The surface we are looking at belongs to the ATP synthase epsilon chain of Corynebacterium diphtheriae. Our binder, a nanobody of 117 residues, covers a patch of beta strands carrying both hydrophobic and polar side chains, along with the loops around them.

Here is the target: MADITVELVSVERMLWSGKASIVTAQTVEGEIGVLPGHEPLLAQLVDNGVVTIRPVDGDKLVAAVQGGFLSISKEKVTILAEYAIWADEVNTAESESHLQADDEISKARAEAELKAVRRKAEA

And here is the starting nanobody: EVQLVESGGGLVQPGRSLTLSCAASGFTSSINLYGWYRQAPGKQRELVAAIFKRLTDLADSVKGRFTISRDNAKNSIYLQMNSLRPEDTALYYCAAQDRIRPGLIYWGQGTQVTVSS

Backbone model:
Amino acid sequence: MADITVELVSVERMLWSGKASIVTAQTVEGEIGVLPGHEPLLAQLVDNGVVTIRPVDGDKLVAAVQGGFLSISKEKVTILAEYAIWADEVNTAESESHLQADDEISKARAEAELKAVRRKAEA
Amino acid sequence: EVQLVESGGGLVQPGRSLTLSCAASGFTSSINLYGWYRQAPGKQRELVAAIFKRLTDLADSVKGRFTISRDNAKNSIYLQMNSLRPEDTALYYCAAQDRIRPGLIYWGQGTQVTVSS
Repeated sequence: MADITVELVSVERMLWSGKASIVTAQTVEGEIGVLPGHEPLLAQLVDNGVVTIRPVDGDKLVAAVQGGFLSISKEKVTILAEYAIWADEVNTAESESHLQADDEISKARAEAELKAVRRKAEA
Repeated sequence: EVQLVESGGGLVQPGRSLTLSCAASGFTSSINLYGWYRQAPGKQRELVAAIFKRLTDLADSVKGRFTISRDNAKNSIYLQMNSLRPEDTALYYCAAQDRIRPGLIYWGQGTQVTVSS
């Protein structure tokens, strides 16, 4: 059964490292699904996006990702982000309060967080 | 509309260091993602390092030896290569990905790095 090695890392921590059957990410060029054997690629992520990982063993993982890029090499898929948080860690009320923030970074993080919660609930 | 010029390559002995520079000019305001690639004779081009704003990623084969950095004031991207090995011998290219025109990648002409005793 084919898999890919995946790392999801933010400035503050490594969120996940493991084997997955598919990773999805929202790039500035559109949403991309990465399967085993995907051609090498370097892509910028949207400022307010979601990453989904389907581990070979375990439930779907969904993260909010603010700022970053996707790197696909022969050996692994790396998602590097300025900010990332699991959908399960999101405080929805706090995120909603930041949607009207003047600071574009805070607004983008809130948007990503709320998208991630919705994406996780749609499982 | 974006030009990339690499410099800093050369012939060095194993264990020594080199710094590659990539000077970007033209309409660079749309560029946030840069990469260093290399291609050895008879091999496919491979990604060595990438930088997006302050975030960096390095290929496993060069982690601990190479670093990538960016000087926004000079519109320049650097690849610091330490503890060079014969396997690092390649033509090194700088690349920039256009945020506004998706799929467009700007390439430099390349700078040769040769590591030999």

Every structure and binding outcome we discuss is a prediction, with no experimental measurement behind it. Residues are numbered sequentially along each chain, without an antibody scheme.

At the start, the binder's CDR1 and CDR2 lie across target L42, Q44 and F69, with CDR2 extending to target L80 and E82, while CDR3 reaches target L42, Q44 and E29. Each round makes a mutation in the best design so far, which I call the parent.

We begin with F52Y, and the predicted interaction gains strength over the parent. In CDR2, the phenylalanine rests against target Q44, G67, G68 and F69. Tyrosine gives up G67 but reaches target E82, plausibly because its hydroxyl suits an acidic neighbour. Binder L55 meanwhile loses touch with target L80. We carry F52Y forward.

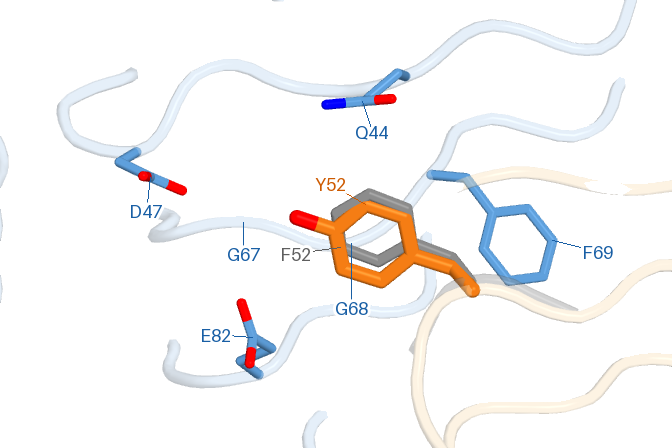
F52Y beside target Q44, G67, G68, F69 and E82, with the old side chain gray, the new one orange and target residues blue. Only one of the repeated predictions is pictured each time, with dashes for its possible hydrogen bonds; only those that persist from model to model count as bonds in the text.

Predicted affinity after L33I stands below that of the parent. This CDR1 leucine spans target L42, A43, Q44 and F69, whereas isoleucine reaches only L42 and A43. The two are similarly hydrophobic, so shape is the likely issue: isoleucine branches closer to the backbone. New hydrogen bonds from binder N32 and Y52 to target Q44 apparently cannot compensate, and leucine stays.

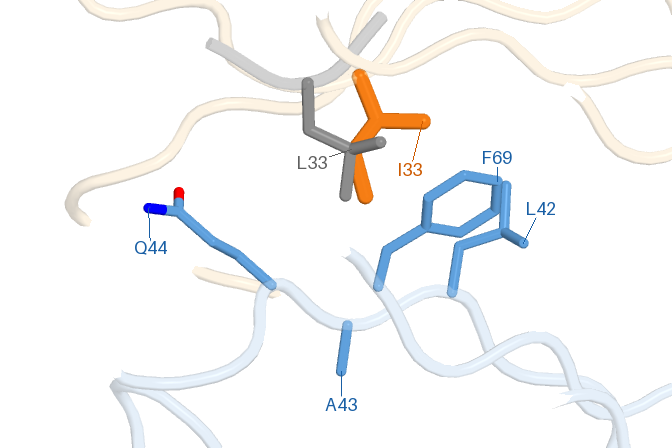
L33I with target L42, A43, Q44 and F69.

From what the model says, P102V likely has no effect on binding. Proline and valine both lie against target V28 and E29 from this spot in CDR3, suggesting that one compact nonpolar residue can stand in for another. Binder G103 loses its backbone hydrogen bond to target E29, while binder L55 regains target L80. A tie leaves the parent in place.

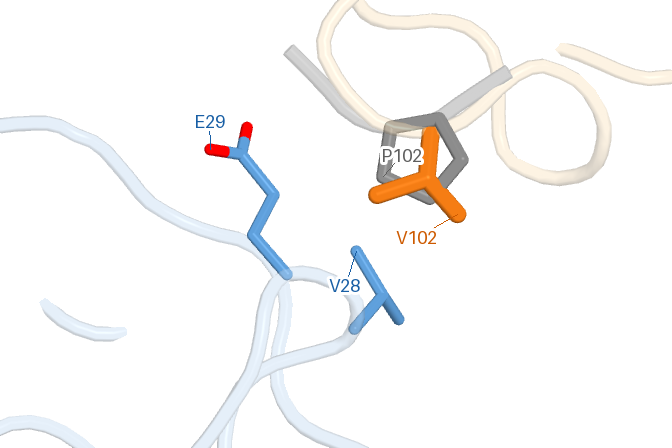
P102V with target V28 and E29.

The computed verdict on L33M is that binding is greatly worsened. Where leucine fits against target L42, A43, Q44 and F69, the methionine variant cannot be placed reliably on the target. A longer, more flexible chain may fit poorly, but we have no contacts to check that against. We keep leucine.

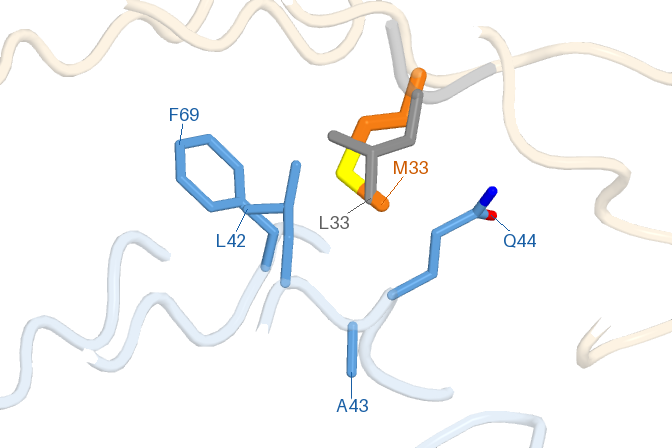
L33M with target L42, A43, Q44 and F69.

In the G103Q variant, predicted recognition of the target equals that of the parent. This CDR3 residue hydrogen bonds to target E29 through its backbone both before and after, which may be why adding a side chain matters little. Binder Q97 also moves its hydrogen bonding from target L42 to Q44. Glycine stays.

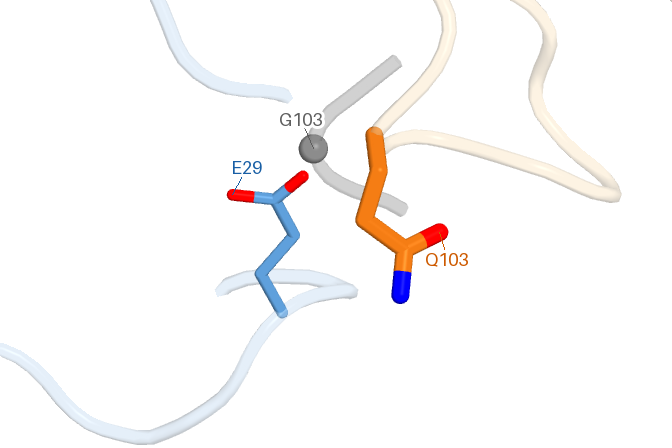
G103Q with target E29.

The D57Y variant is predicted to bind the target worse. The CDR2 aspartate sits against target F69 and L80, and tyrosine keeps both while adding target S71. So touching more of the target need not help. The large ring may disturb how CDR2 settles, since binder Y52 comes away from target Q44. We set it aside.

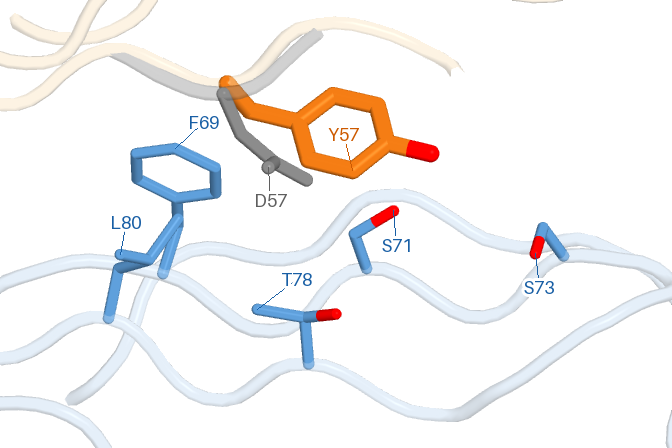
D57Y with target F69, S71, T78 and L80.

With P102N, the modelled interaction loses strength against the parent. Proline leans on target V28 and E29, but asparagine only grazes E29. A polar amide is probably a poor partner for the target's valine, and we retain proline.

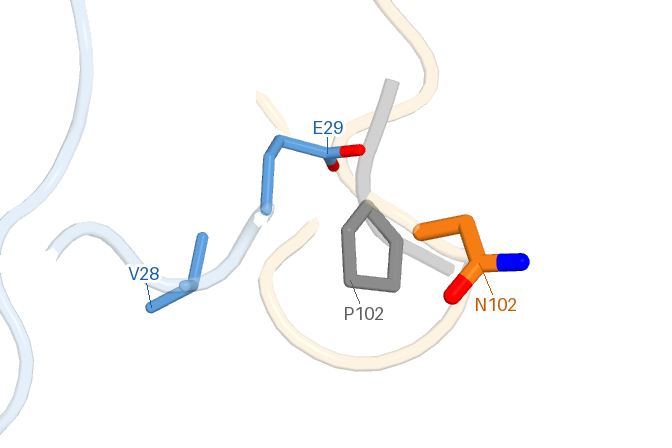
P102N with target V28 and E29.

Expected affinity after Y52R stands far below that of the parent. Arginine hydrogen bonds to the backbone of target G67 and still touches F69, but it loses tyrosine's contacts with target Q44, G68 and E82. You might expect a salt bridge to that glutamate, yet none appears. The likely cost is a flexible, charged group sitting where nonpolar packing is useful. Tyrosine remains.

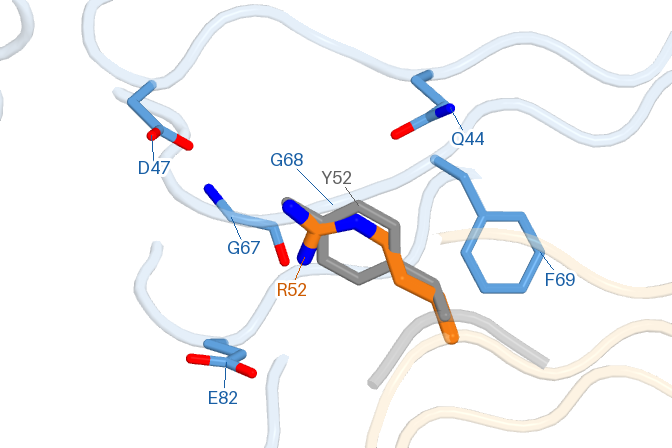
Y52R with target Q44, G67, G68, F69 and E82.

Going by the model, D57N likely leaves binding unchanged. Asparagine has nearly the shape of aspartate and meets the same target residues, F69 and L80. I take that to mean the negative charge is dispensable here. The parent keeps its aspartate.

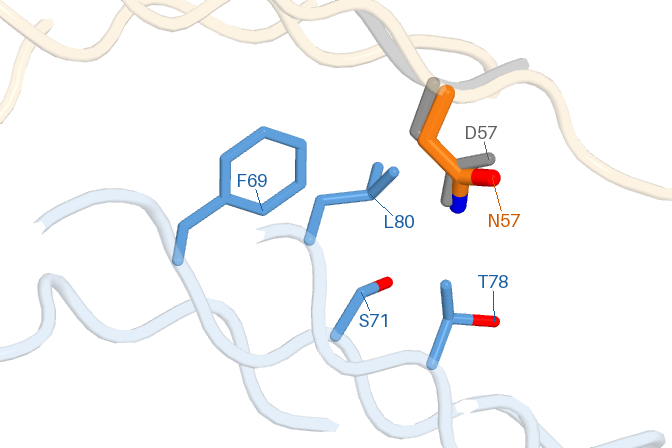
D57N with target F69, S71, T78 and L80.

For Y52L, the predicted verdict is that binding holds steady. Leucine keeps target Q44 and F69 while letting go of G68 and E82. Nonpolar packing on the retained pair may be enough, although the contacts do not explain why leucine matches tyrosine when phenylalanine falls short. We continue with tyrosine.

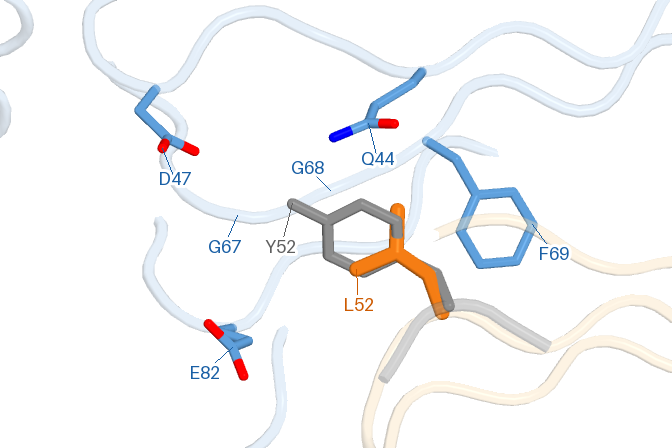
Y52L with target Q44, G68, F69 and E82.

In the L33F variant, computed recognition is poorer than in the parent. Of leucine's partners on the target, L42, A43, Q44 and F69, phenylalanine keeps only Q44. The whole nanobody shifts: binder N32 and Y52 now hydrogen bond to target D47, and binder A50 leaves target L42. The ring seems too bulky for the original seat, so leucine stays.

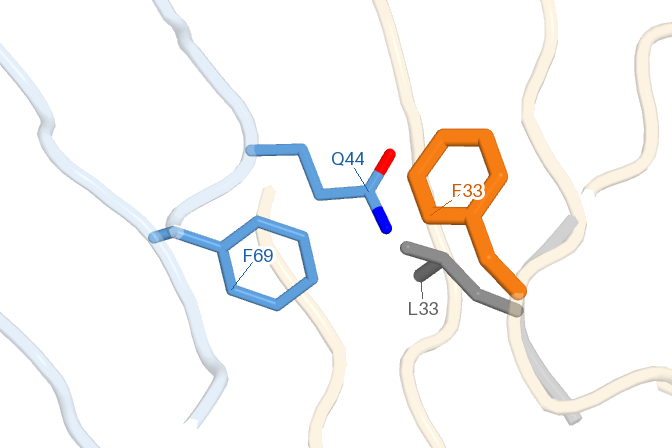
L33F with target Q44 and F69, the old binder superimposed on the new pose.

The N32E variant is predicted to bind the target better. In CDR1, the asparagine hardly reaches target Q44. Glutamate is one carbon longer and forms a hydrogen bond with it, so the gain plausibly comes from bringing a good acceptor within range. Binder L55 also regains target L80. Our parent is now F52Y+N32E.

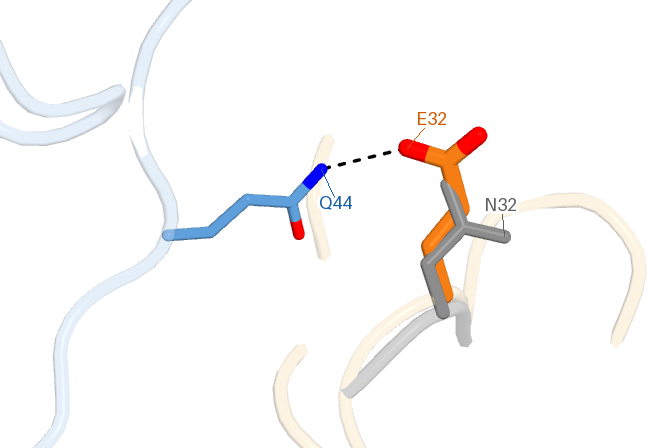
N32E with target Q44.

The modelled interaction of the K53R variant keeps the strength of the parent. This CDR2 lysine already makes a salt bridge to target E82, and arginine bridges to both E82 and target D47. However, binder E32 now lies near that same aspartate, and their repulsion may cancel the benefit. We keep lysine.

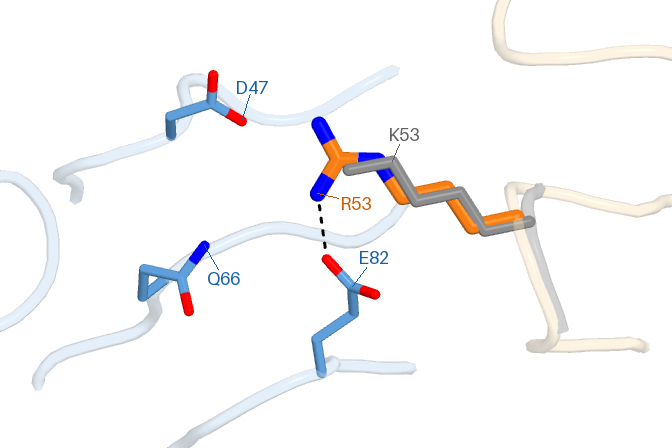
K53R with target D47, Q66 and E82.

Predicted affinity after Q97L stands slightly above that of the parent. The CDR3 glutamine hydrogen bonds to the backbone of target L42, whereas leucine packs against that residue. Binder L33, L47 and A50 already gather there, so the mutation probably extends a hydrophobic cluster. Binder Y52 also picks up target G67. The parent becomes F52Y+N32E+Q97L.

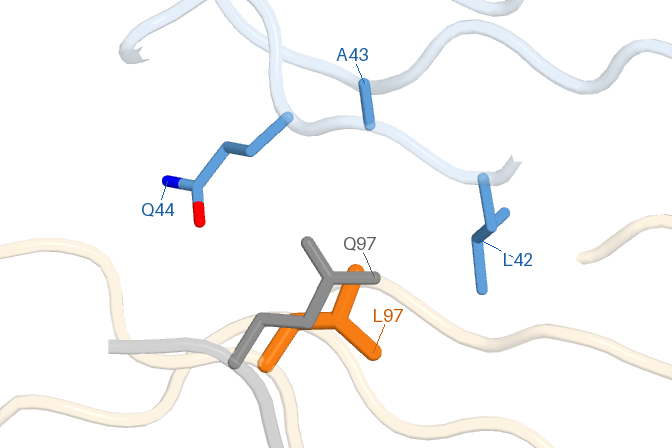
Q97L with target L42, A43 and Q44.

The model says D57V likely diminishes binding severely. In this parent, aspartate touches target F69 and L80 and hydrogen bonds to target S71. With valine, no trustworthy arrangement of the complex emerges. Its side chain branches near the backbone and cannot hydrogen bond, and either feature could be responsible, but that is conjecture. Aspartate stays.

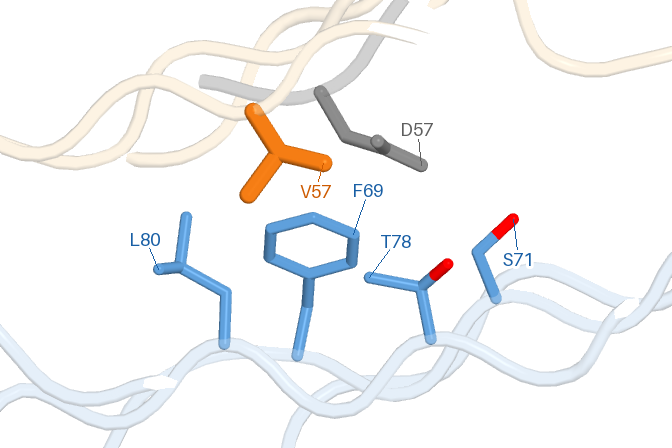
D57V with target F69, S71, T78 and L80.

The computed verdict on P102W is worsened binding. Tryptophan keeps proline's contacts with target V28 and E29 and even adds a hydrogen bond to the V28 backbone, while binder Y52 loses target G67. Those contacts do not clearly account for the decline, though so much bulk may be awkward in this loop. We stay with proline.

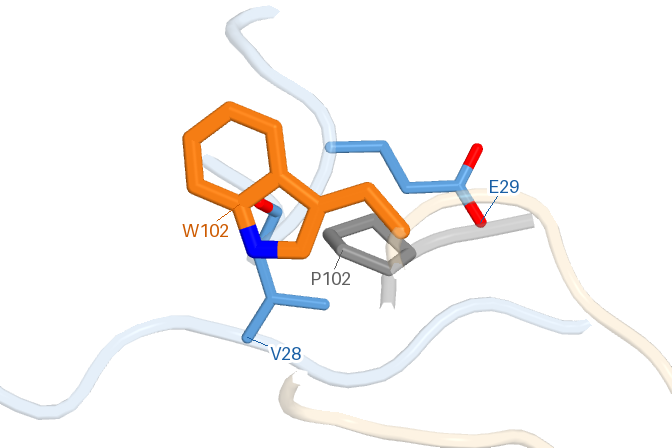
P102W with target V28 and E29.

In the Y52F variant, predicted recognition is poorer than in the parent. This round simply removes the hydroxyl. The ring still lies on target Q44, G67, G68 and F69, but both its packing and its hydrogen bond with target E82 disappear. Binder R99 also trades target Q44 for a salt bridge to target D47. The result supports the idea that reaching the target's glutamate gives tyrosine its edge over phenylalanine, and tyrosine is retained.

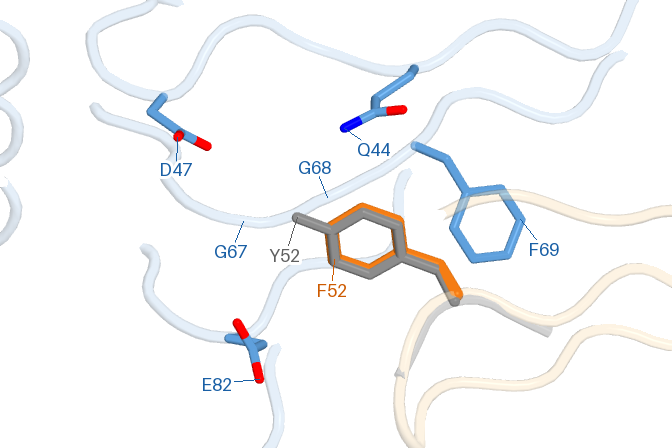
Y52F with target Q44, G67, G68, F69 and E82.

The E32A variant is expected to bind the target far worse. Alanine scarcely reaches target Q44 and cannot make glutamate's hydrogen bond. Farther away, binder D57 loses target S71 and L80, suggesting that the glutamate helps seat the wider interface. New links from binder R99 to target D47, and from the binder's own Q44 to target K74, do not make up the difference. Glutamate stays.

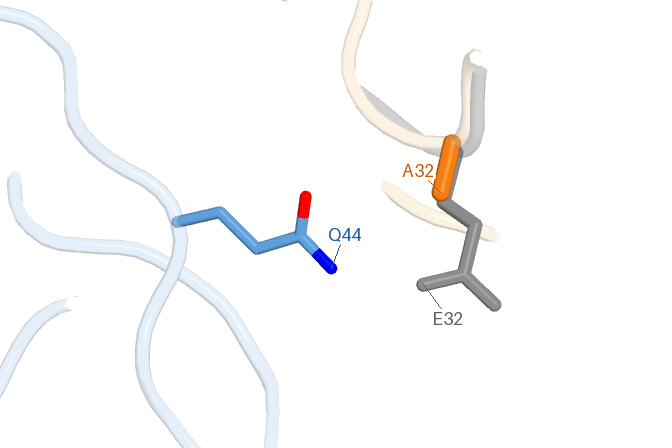
E32A with target Q44.

That leaves N32E+F52Y+Q97L as the best design overall. It is predicted to bind far better than the starting nanobody, and its interface is modelled with confidence.

Here is its sequence: EVQLVESGGGLVQPGRSLTLSCAASGFTSSIELYGWYRQAPGKQRELVAAIYKRLTDLADSVKGRFTISRDNAKNSIYLQMNSLRPEDTALYYCAALDRIRPGLIYWGQGTQVTVSS

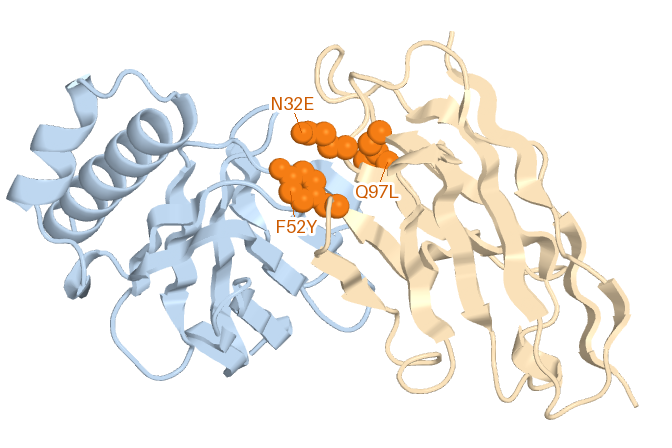
The whole final complex, with the target pale blue, the binder pale orange and the side chains from N32E+F52Y+Q97L as orange spheres.

So what does this target want from a binder? The predictions favor well-fitted hydrophobic packing over target L42 and F69, with polar partners around it. At the centre they favor leucine at binder position 33, where isoleucine, phenylalanine and especially methionine fare worse. Another leucine at binder 97 adds a little.

At binder 52 they favor tyrosine, which covers target Q44 and F69 and hydrogen bonds to target E82. Leucine does about as well in the parent where it is tried, phenylalanine does less well, and arginine is one to avoid. At binder 32 they favor glutamate, long enough to hydrogen bond to target Q44, over the shorter asparagine or alanine.

Toward the edges, they favor a small polar residue at binder 57, aspartate or asparagine, over tyrosine and particularly valine. Binder 102 does best compact and nonpolar, as proline or valine, so avoid asparagine and tryptophan there. You have more freedom at binder 53, where lysine and arginine both pair with target E82, and at binder 103, where glycine and glutamine both meet target E29 through the backbone.